# Mutational analysis of a nanobody designed against YesS

The binder covers a patch of helices and an adjoining loop on the HTH-type transcriptional regulator YesS from Sphaerochaeta associata. This surface mixes hydrophobic side chains with polar and charged ones.

Target sequence: MNEHYSQPISLVETADHVSLSAEYFSRLFKEKTGENFSVHLMMLRLQQAQKLLTETNDKIYDIANQVGYASASHFSKLYKKYMGINPEEVRKEQEISKLR

Starting nanobody: QVQLVESGGGLVQAGDSLRLSCAASGRSISDAIMGWFRQALGKEREFVAVINASGDFTYYTDSVKGRFTISRDNAKNTVYLQMNSLKPEDTAVYYCARVHQVLLTGGGIRPKIDYWGQGTQVTVSS

A model of the two together, with the target as the first chain:
């Protein structure tokens, strides 16, 4: 089963179109942009997860899957590490904000 | 109760360097994302840099990339901003902050803040 990264498809889908290895394309990406591709992809996934958390009622497990993470536990830890609070806290604070 | 006190500001010439410090008291910052912000006269406070709790991830606003470096020393409960190649446009009051949440936007980062520091003035003359 071909799984595209489920949101703005980026380096992997592009590499498939031009028949390049992922590792070669990662080095080319860093050379051209000055950014680590893995970090860039992670930030895109976290940005999409942020959008889903705020705009939908999807379960955290399903959001993790939709943005490309198999483990909801890993996703939650990663989200907290870079975003400051975990996905459940994001939802809770949004519900409080809506009530005001 | 957390208090954040910035120091190291002053008047310098364009091209000079300054190092700002932010000493935290009352609570450890070792588990927190920390950031630097600045406010020029007549402008809104703007994001400058953030650093995560472990110090292994940093993010900067475009205008300071390559010139400014955020760092932290959790044992000293302190965050730093090394500012190199200063420009008159860097003139502002600089604020340290404890970040509650990072929000990603199409053009960058918009942090939500738990606590602000008092601010320290940086003035860069041409």
């Amino acid at each position: 089963m071909n799984e595209h990264y489920s949101q703005p498809i980026s380096l992997v889908e592009t590499a498939d179109h031009v028949s390049l290895s992922a590792e070669y394309f990662s080095r080319l990406f860093k050379e051209k942009t000055g950014e680590n591709f893995s970090v860039h992809l992670m930030m895109l996934r976290l940005q999409q997860a942020q959008k889903l958390l705020t705009e939908t009622n999807d379960k955290i497990y399903d959001i993790a899957n939709q943005v490309g993470y198999a483990s909801a536990s890993h996703f939650s830890k990663l989200y907290k590490k870079y975003m400051g609070i975990n996905p459940e806290e994001v939802r809770k604070e949004q519900e409080i904000s809506k009530l005001r | 109760q957390v208090q954040l006190v910035e120091s190291g500001g002053g008047l310098v010439q364009a091209g000079d360097s300054l190092r700002l410090s932010c000493a935290a008291s009352g609570r450890s910052i070792s588990d927190a994302i920390m950031g630097w912000f600045r406010q020029a006269l007549g402008k809104e406070r703007e994001f400058v840099a953030v650093i995560n709790a472990s110090g292994d991830f940093t993010y900067y606003t475009d205008s300071v990339k390559g010139r400014f470096t955020i760092s932290r020393d959790n044992a000293k409960n302190t965050v730093y901003l090394q500012m190199n190649s200063l420009k008159p446009e860097d003139t502002a009051v600089y604020y340290c902050a404890r970040v509650h949440q990072v929000l990603l936007t199409g053009g960058g980062i918009r942090p939500k803040i738990d606590y602000w520091g008092q601010g320290t003035q940086v003035t860069v003359s041409s």

Numbering runs sequentially along each chain and follows no antibody convention. All structures and binding outcomes here come from computation, with no experimental measurement behind them. Each step mutates the parent sequence, meaning the best design so far, and is judged against it.

## 1. N52M+L104P

Binder N52, in CDR2, only grazes target K81. Binder L104, in CDR3, lies against target M43, L46, Q47 and M83, and its backbone hydrogen-bonds to Q50. The pair is predicted to be severely damaging, and no reliable pose emerges. Proline may shrink the hydrophobic contact and distort the loop, although N52M could also contribute.

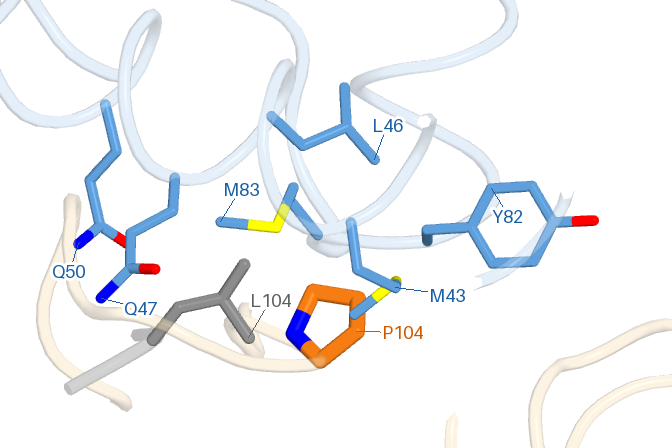
L104P overlaid on the parent pose near target M43, L46, Q47 and M83, with the old side chain gray, the new one orange and target residues blue. These views use one predicted model apiece and draw its polar contacts as dashes; the description keeps to bonds found in a majority of the models.

## 2. I33L+L104K

Binder I33, in CDR1, rests on target G84, while L104 covers M43 and M83. By the model, this variant is far less likely to bind, and its placement is uncertain. A charged lysine probably suits the methionine surface poorly.

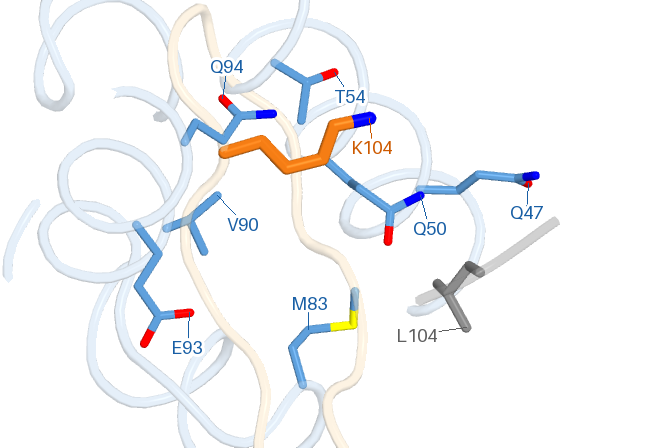
L104K overlaid on the parent pose, with target Q47, Q50 and M83.

## 3. Q101L+L103R

Within CDR3, Q101 leans on target I85 and L103 just reaches Q50. These mutations are predicted to destabilize the complex greatly. Without a dependable pose, the loss of glutamine's polar group cannot be separated from the arrival of a bulky positive charge.

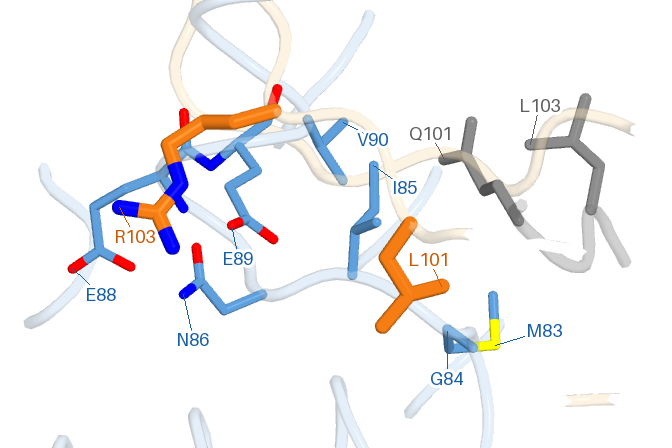
Q101L+L103R overlaid on the parent pose, with target M83, G84 and I85.

## 4. N52E+H100Y

Binder N52 sits marginally against target K81, and H100, in CDR3, contacts I85 and E93, hydrogen-bonding to the latter. The predicted damage is large, with no credible pose. Tyrosine may be too long to reproduce the histidine's bond, and any attraction between E52 and K81 does not rescue the pair.

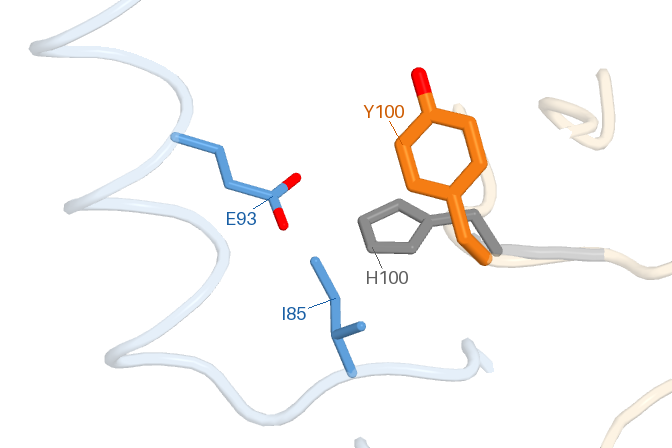
H100Y overlaid on the parent pose, with target I85 and E93.

## 5. F57I+L104T

Binder F57, in CDR2, lies on target M43 and Y82, and L104 shares M43. The variant is much less likely to bind, by the model, which cannot place it reliably. Both side chains shrink, and the more polar threonine may be a poor cover for the methionines.

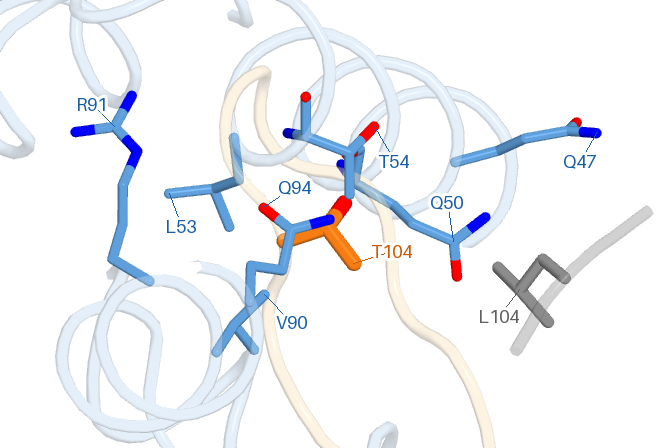
L104T overlaid on the parent pose, with target Q47, Q50 and T54.

## 6. I33Y+L104S

This step alters the binder's I33 contact with target G84 and its L104 contact with M43, L46, Q47 and M83. Strong destabilization is predicted, and the pose is unresolved. Serine offers little hydrophobic surface, while tyrosine may crowd the target loop.

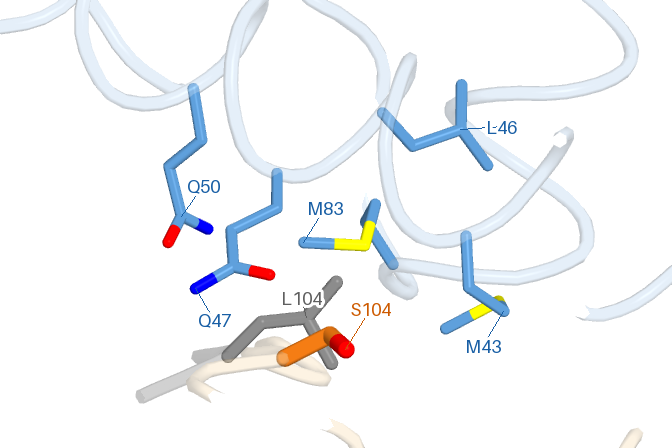
L104S beside target M43, L46, Q47 and M83.

## 7. V102P+G106P

In CDR3, V102 touches target M83 and forms a main-chain hydrogen bond with it, whereas G106 only brushes Q47. The prolines are predicted to be highly damaging, leaving no trustworthy pose. Proline lacks an amide hydrogen and restricts backbone angles, so it could disrupt the pairing with M83 or reshape the loop.

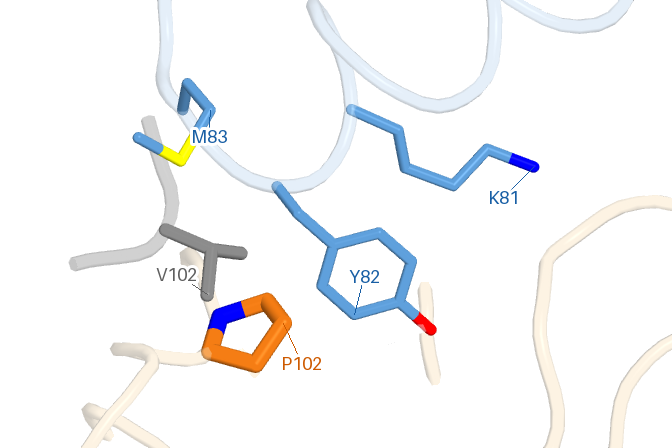
V102P beside target K81, Y82 and M83.

## 8. H100L+Q101Y

Binder H100 and Q101 both contact target I85, and H100 also bonds to E93. By the model, the variant is less likely to bind. No pose is well supported, but leucine's side chain cannot hydrogen-bond to E93, which may explain part of the loss.

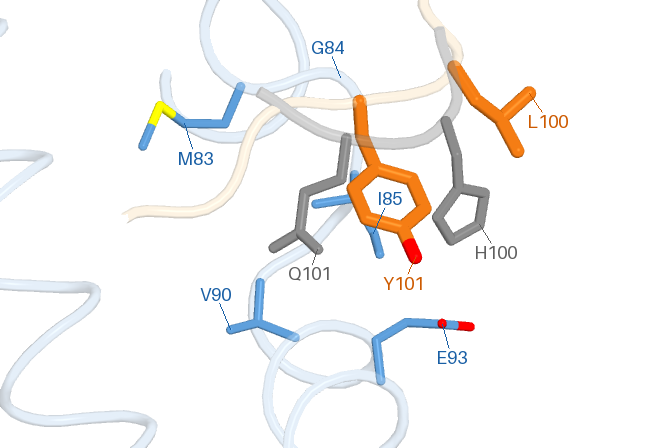
H100L+Q101Y beside target I85, V90 and E93.

## 9. S54A+D56Y

In CDR2, S54 skims target K81 and D56 forms a salt bridge with it. The mutations are predicted to destabilize the complex, and the binder's position becomes uncertain. Removing the negative charge opposite the lysine is a plausible cause.

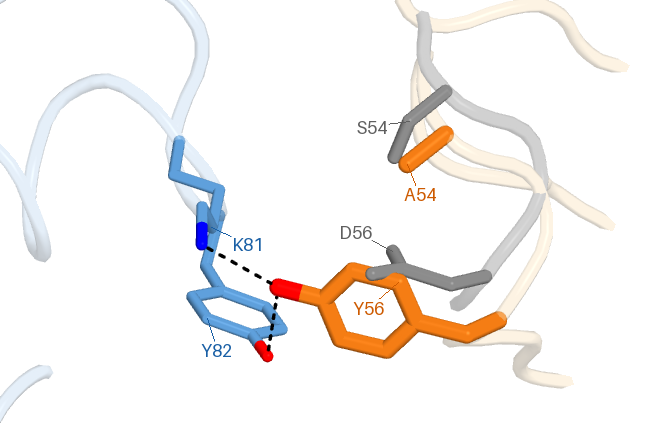
S54A+D56Y beside target K81 and Y82.

## 10. V102R+L103I

Binder V102 sits against target M83, and L103 has only a glancing contact with Q50. A severely damaging effect is predicted, with no convincing pose. Arginine is the likelier cause, since it puts a long, charged side chain where a compact one meets methionine.

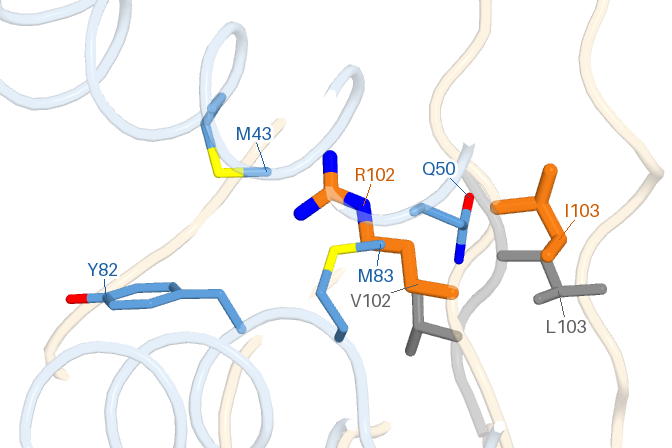
V102R+L103I beside target M43, Q50, Y82 and M83.

## 11. F57H+L103R

Binder F57 covers target M43 and Y82, while L103 lies at the fringe near Q50. This variant is far less likely to bind, by the model, and lacks a reliable pose. L103R also appears in step 3, which casts suspicion on it, though the more polar ring at 57 may contribute.

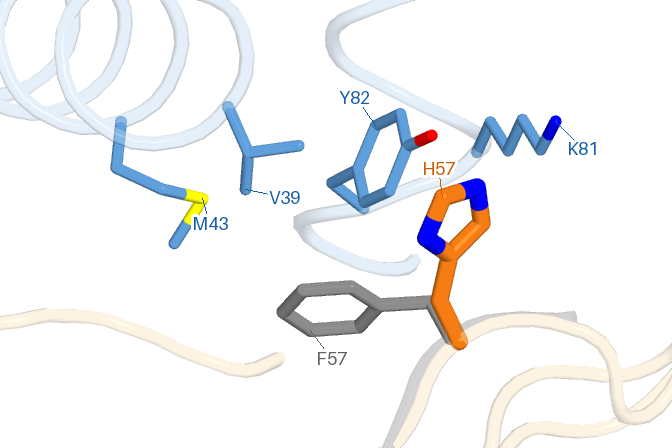
F57H overlaid on the parent pose, with target V39, M43 and Y82.

## 12. F57R+L104N

Both binder residues contact target M43, with F57 extending to Y82 and L104 to M83. The complex is predicted to be greatly destabilized, and no pose stands out. Placing charged and polar groups over this hydrophobic surface probably costs hydration without supplying good partners.

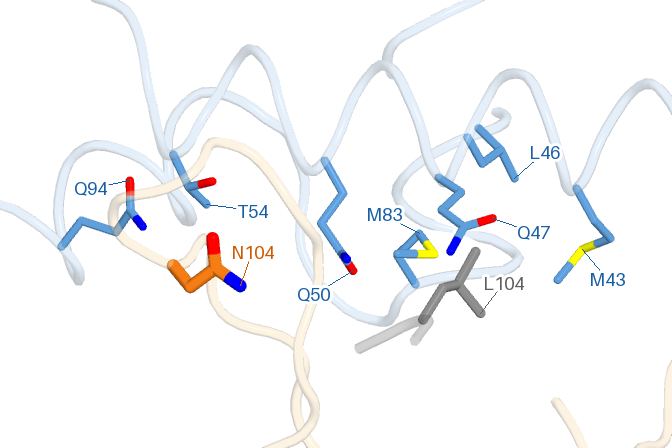
L104N overlaid on the parent pose, with target M43, L46, Q47 and M83.

## 13. I33H+V102T

Binder I33 touches target G84, and V102 meets M83 through both packing and backbone pairing. The combination is predicted to be damaging. H33 keeps G84 and hydrogen-bonds to the K81 backbone, while T102 retains its M83 contacts and adds a backbone bond to Q50. Binder L104, however, loses L46. The extra bonds may not repay the cost of burying polar groups, but the contacts do not settle the cause.

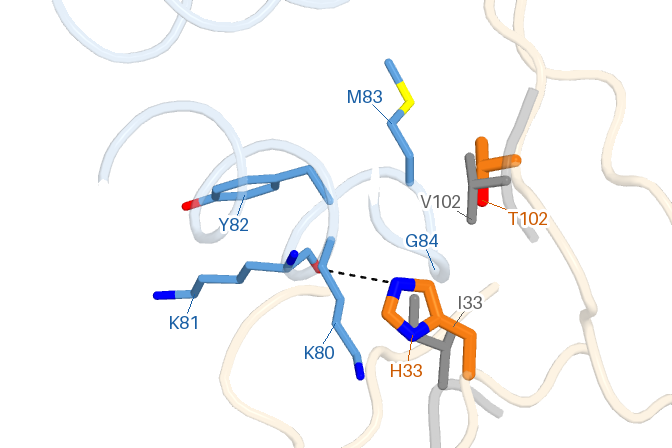
I33H+V102T beside target K81, M83 and G84.

## 14. S54D+L104F

Binder S54 is at the edge of target K81, and L104 lies across M43, L46, Q47 and M83. This pair is predicted to be advantageous and becomes the parent sequence. F104 keeps M43, Q47, M83 and the backbone bond to Q50 but gives up L46, and binder T105 loses its backbone bond to Q47. D54 still only grazes K81. An aromatic ring against methionines and extra negative charge near lysine could each help, and neither is isolated.

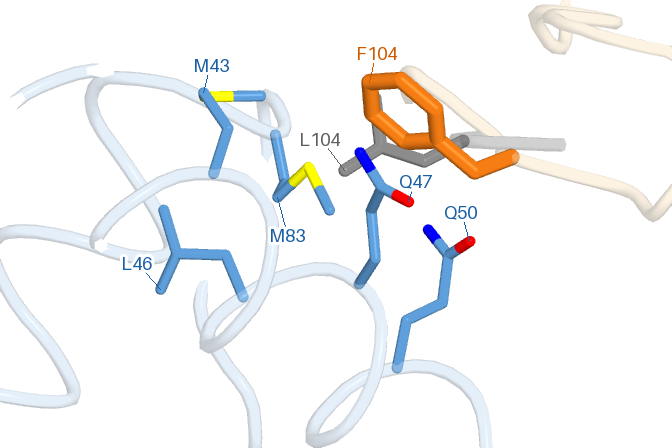
L104F beside target M43, L46, Q47 and M83.

## 15. I33G+D56G

In the new parent sequence, I33 lightly touches target K81 through G84, and D56 is salt-bridged to K81. By the model, the glycines make binding less likely. G33 has no consistent contact, and G56 merely brushes V39 and Y82. Binder N52 gains Y82 while F57 loses V39. As in step 9, the missing salt bridge is a likely factor, perhaps compounded by looser loops.

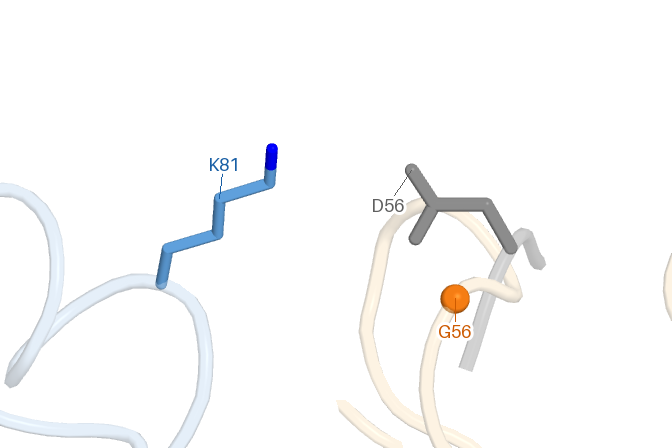
D56G beside target K81.

## 16. F57A+V102L

Binder F57 now spans target V39, M43 and Y82. V102 touches M83 and makes backbone bonds to M83 and Q50. The mutations are predicted to be tolerated, with no clear gain, so the parent sequence stays. A57 retains only Y82, and L102 keeps its backbone bonds without packing against M83. New contacts may compensate: binder I33 settles on M83, and D56 both touches and hydrogen-bonds to Y82. The ring at 57 thus appears dispensable in this background.

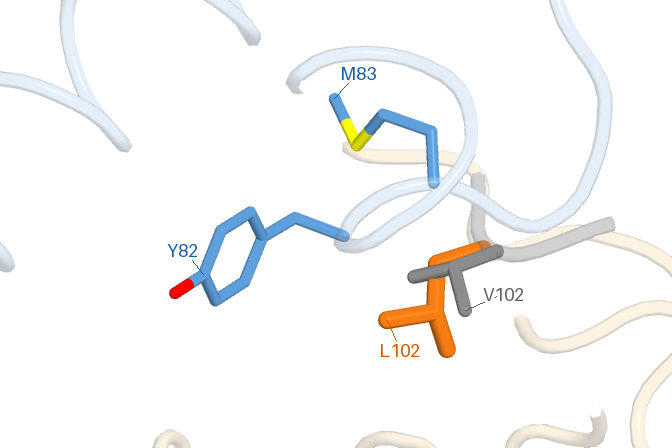
V102L beside target Y82 and M83.

## 17. Q101M+F104G

Binder Q101 rests on target I85, and F104 covers M43, Q47 and M83. Major destabilization is predicted, and the binder cannot be placed with confidence. Glycine removes the entire side chain over the methionines, probably the larger disruption of the two.

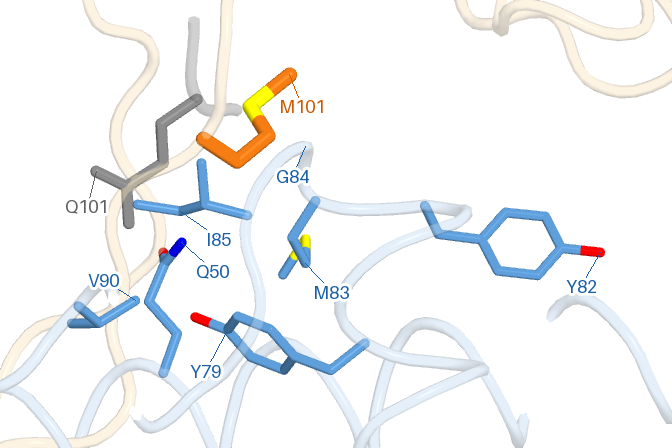
Q101M overlaid on the parent pose, with target M83, G84 and I85.

## 18. F57W+L103I

Binder F57 contacts target V39, M43 and Y82, while L103 scarcely reaches Q50. These mutations are predicted to stabilize the complex and are carried into the parent sequence. W57 covers the same residues, I103 remains peripheral, and binder D56 gains packing and a hydrogen bond with Y82. The broader ring may fill the surface better, although I103 could help by shaping the loop. Its presence here also points toward V102R as the problem in step 10.

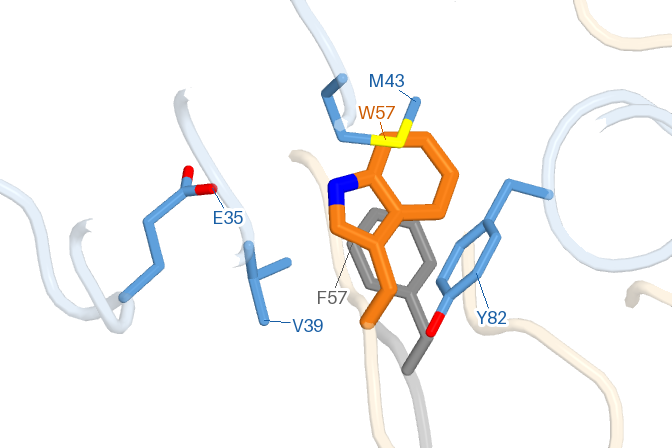
F57W beside target V39, M43 and Y82.

## 19. V102I+F104L

Binder V102 packs and pairs backbones with target M83, and F104 lies on M43, Q47 and M83, with a backbone bond to Q50. The variant is about as likely to bind as the parent sequence, by the model, and is not adopted. I102 preserves the M83 contacts, L104 regains L46, and binder T105 recovers its bond to Q47, while D56 loses Y82. These changes may offset one another, and they suggest that position 104 need not be aromatic.

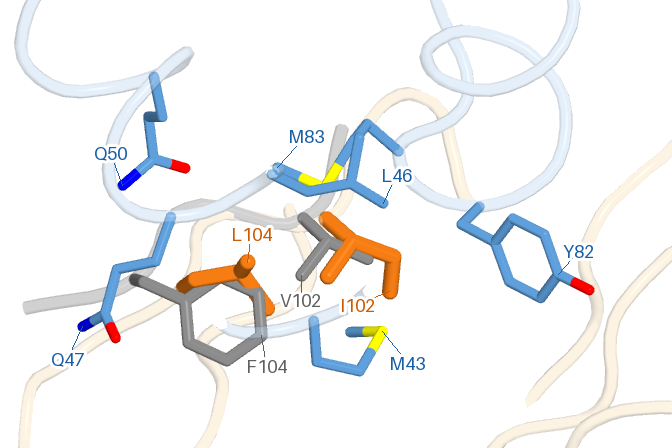
V102I+F104L beside target M43, L46, Q47 and M83.

## Final design

The best design comes from step 18 and carries S54D+F57W+L103I+L104F. By the model, it is far more likely to bind than the starting nanobody, although its interface is predicted with only moderate confidence. In the final model, binder D54 joins D56 in salt-bridging target K81, and binder K112 forms a salt bridge with E93.

Final nanobody: QVQLVESGGGLVQAGDSLRLSCAASGRSISDAIMGWFRQALGKEREFVAVINADGDWTYYTDSVKGRFTISRDNAKNTVYLQMNSLKPEDTAVYYCARVHQVIFTGGGIRPKIDYWGQGTQVTVSS

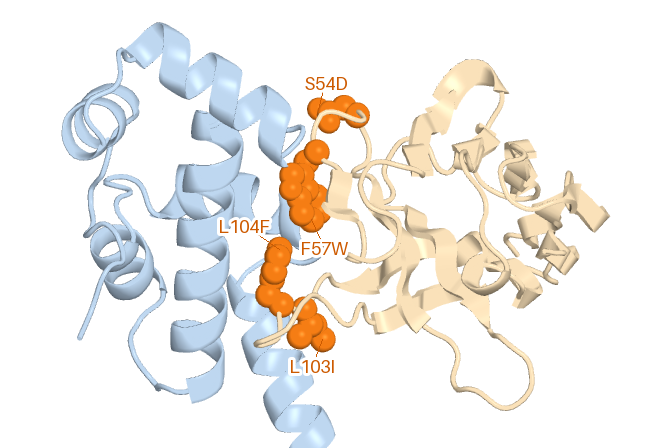
The whole final complex, with the target pale blue, the binder pale orange and the side chains that differ from the start as orange spheres.

## What the predictions favor

The predictions favor a sizeable hydrophobic side chain, phenylalanine or leucine, at binder position 104, over target M43, Q47 and M83. Every variant with proline, glycine or a polar or charged residue there fares far worse, though each carries a second mutation. Position 102 suits valine, isoleucine or leucine, with its backbone paired to M83. Proline, arginine and threonine there occur only in poorer designs.

In CDR2, the predictions favor negative charge facing target K81, with aspartate retained at 56 and accommodated at 54. Tryptophan at 57 covers V39, M43 and Y82 in the best design, although alanine is tolerated in one combination.

Binder H100 and Q101 are best kept against target I85, with H100 bonded to E93, and I33 is best kept near G84, since no variant that replaces them improves. Position 103 accepts leucine or isoleucine, whereas both arginine variants fare badly. Overall, the modelled interface calls for hydrophobic cover on the methionines and complementary polar groups at K81 and E93, while avoiding prolines in the CDR3 contact segment and charges over the hydrophobic center.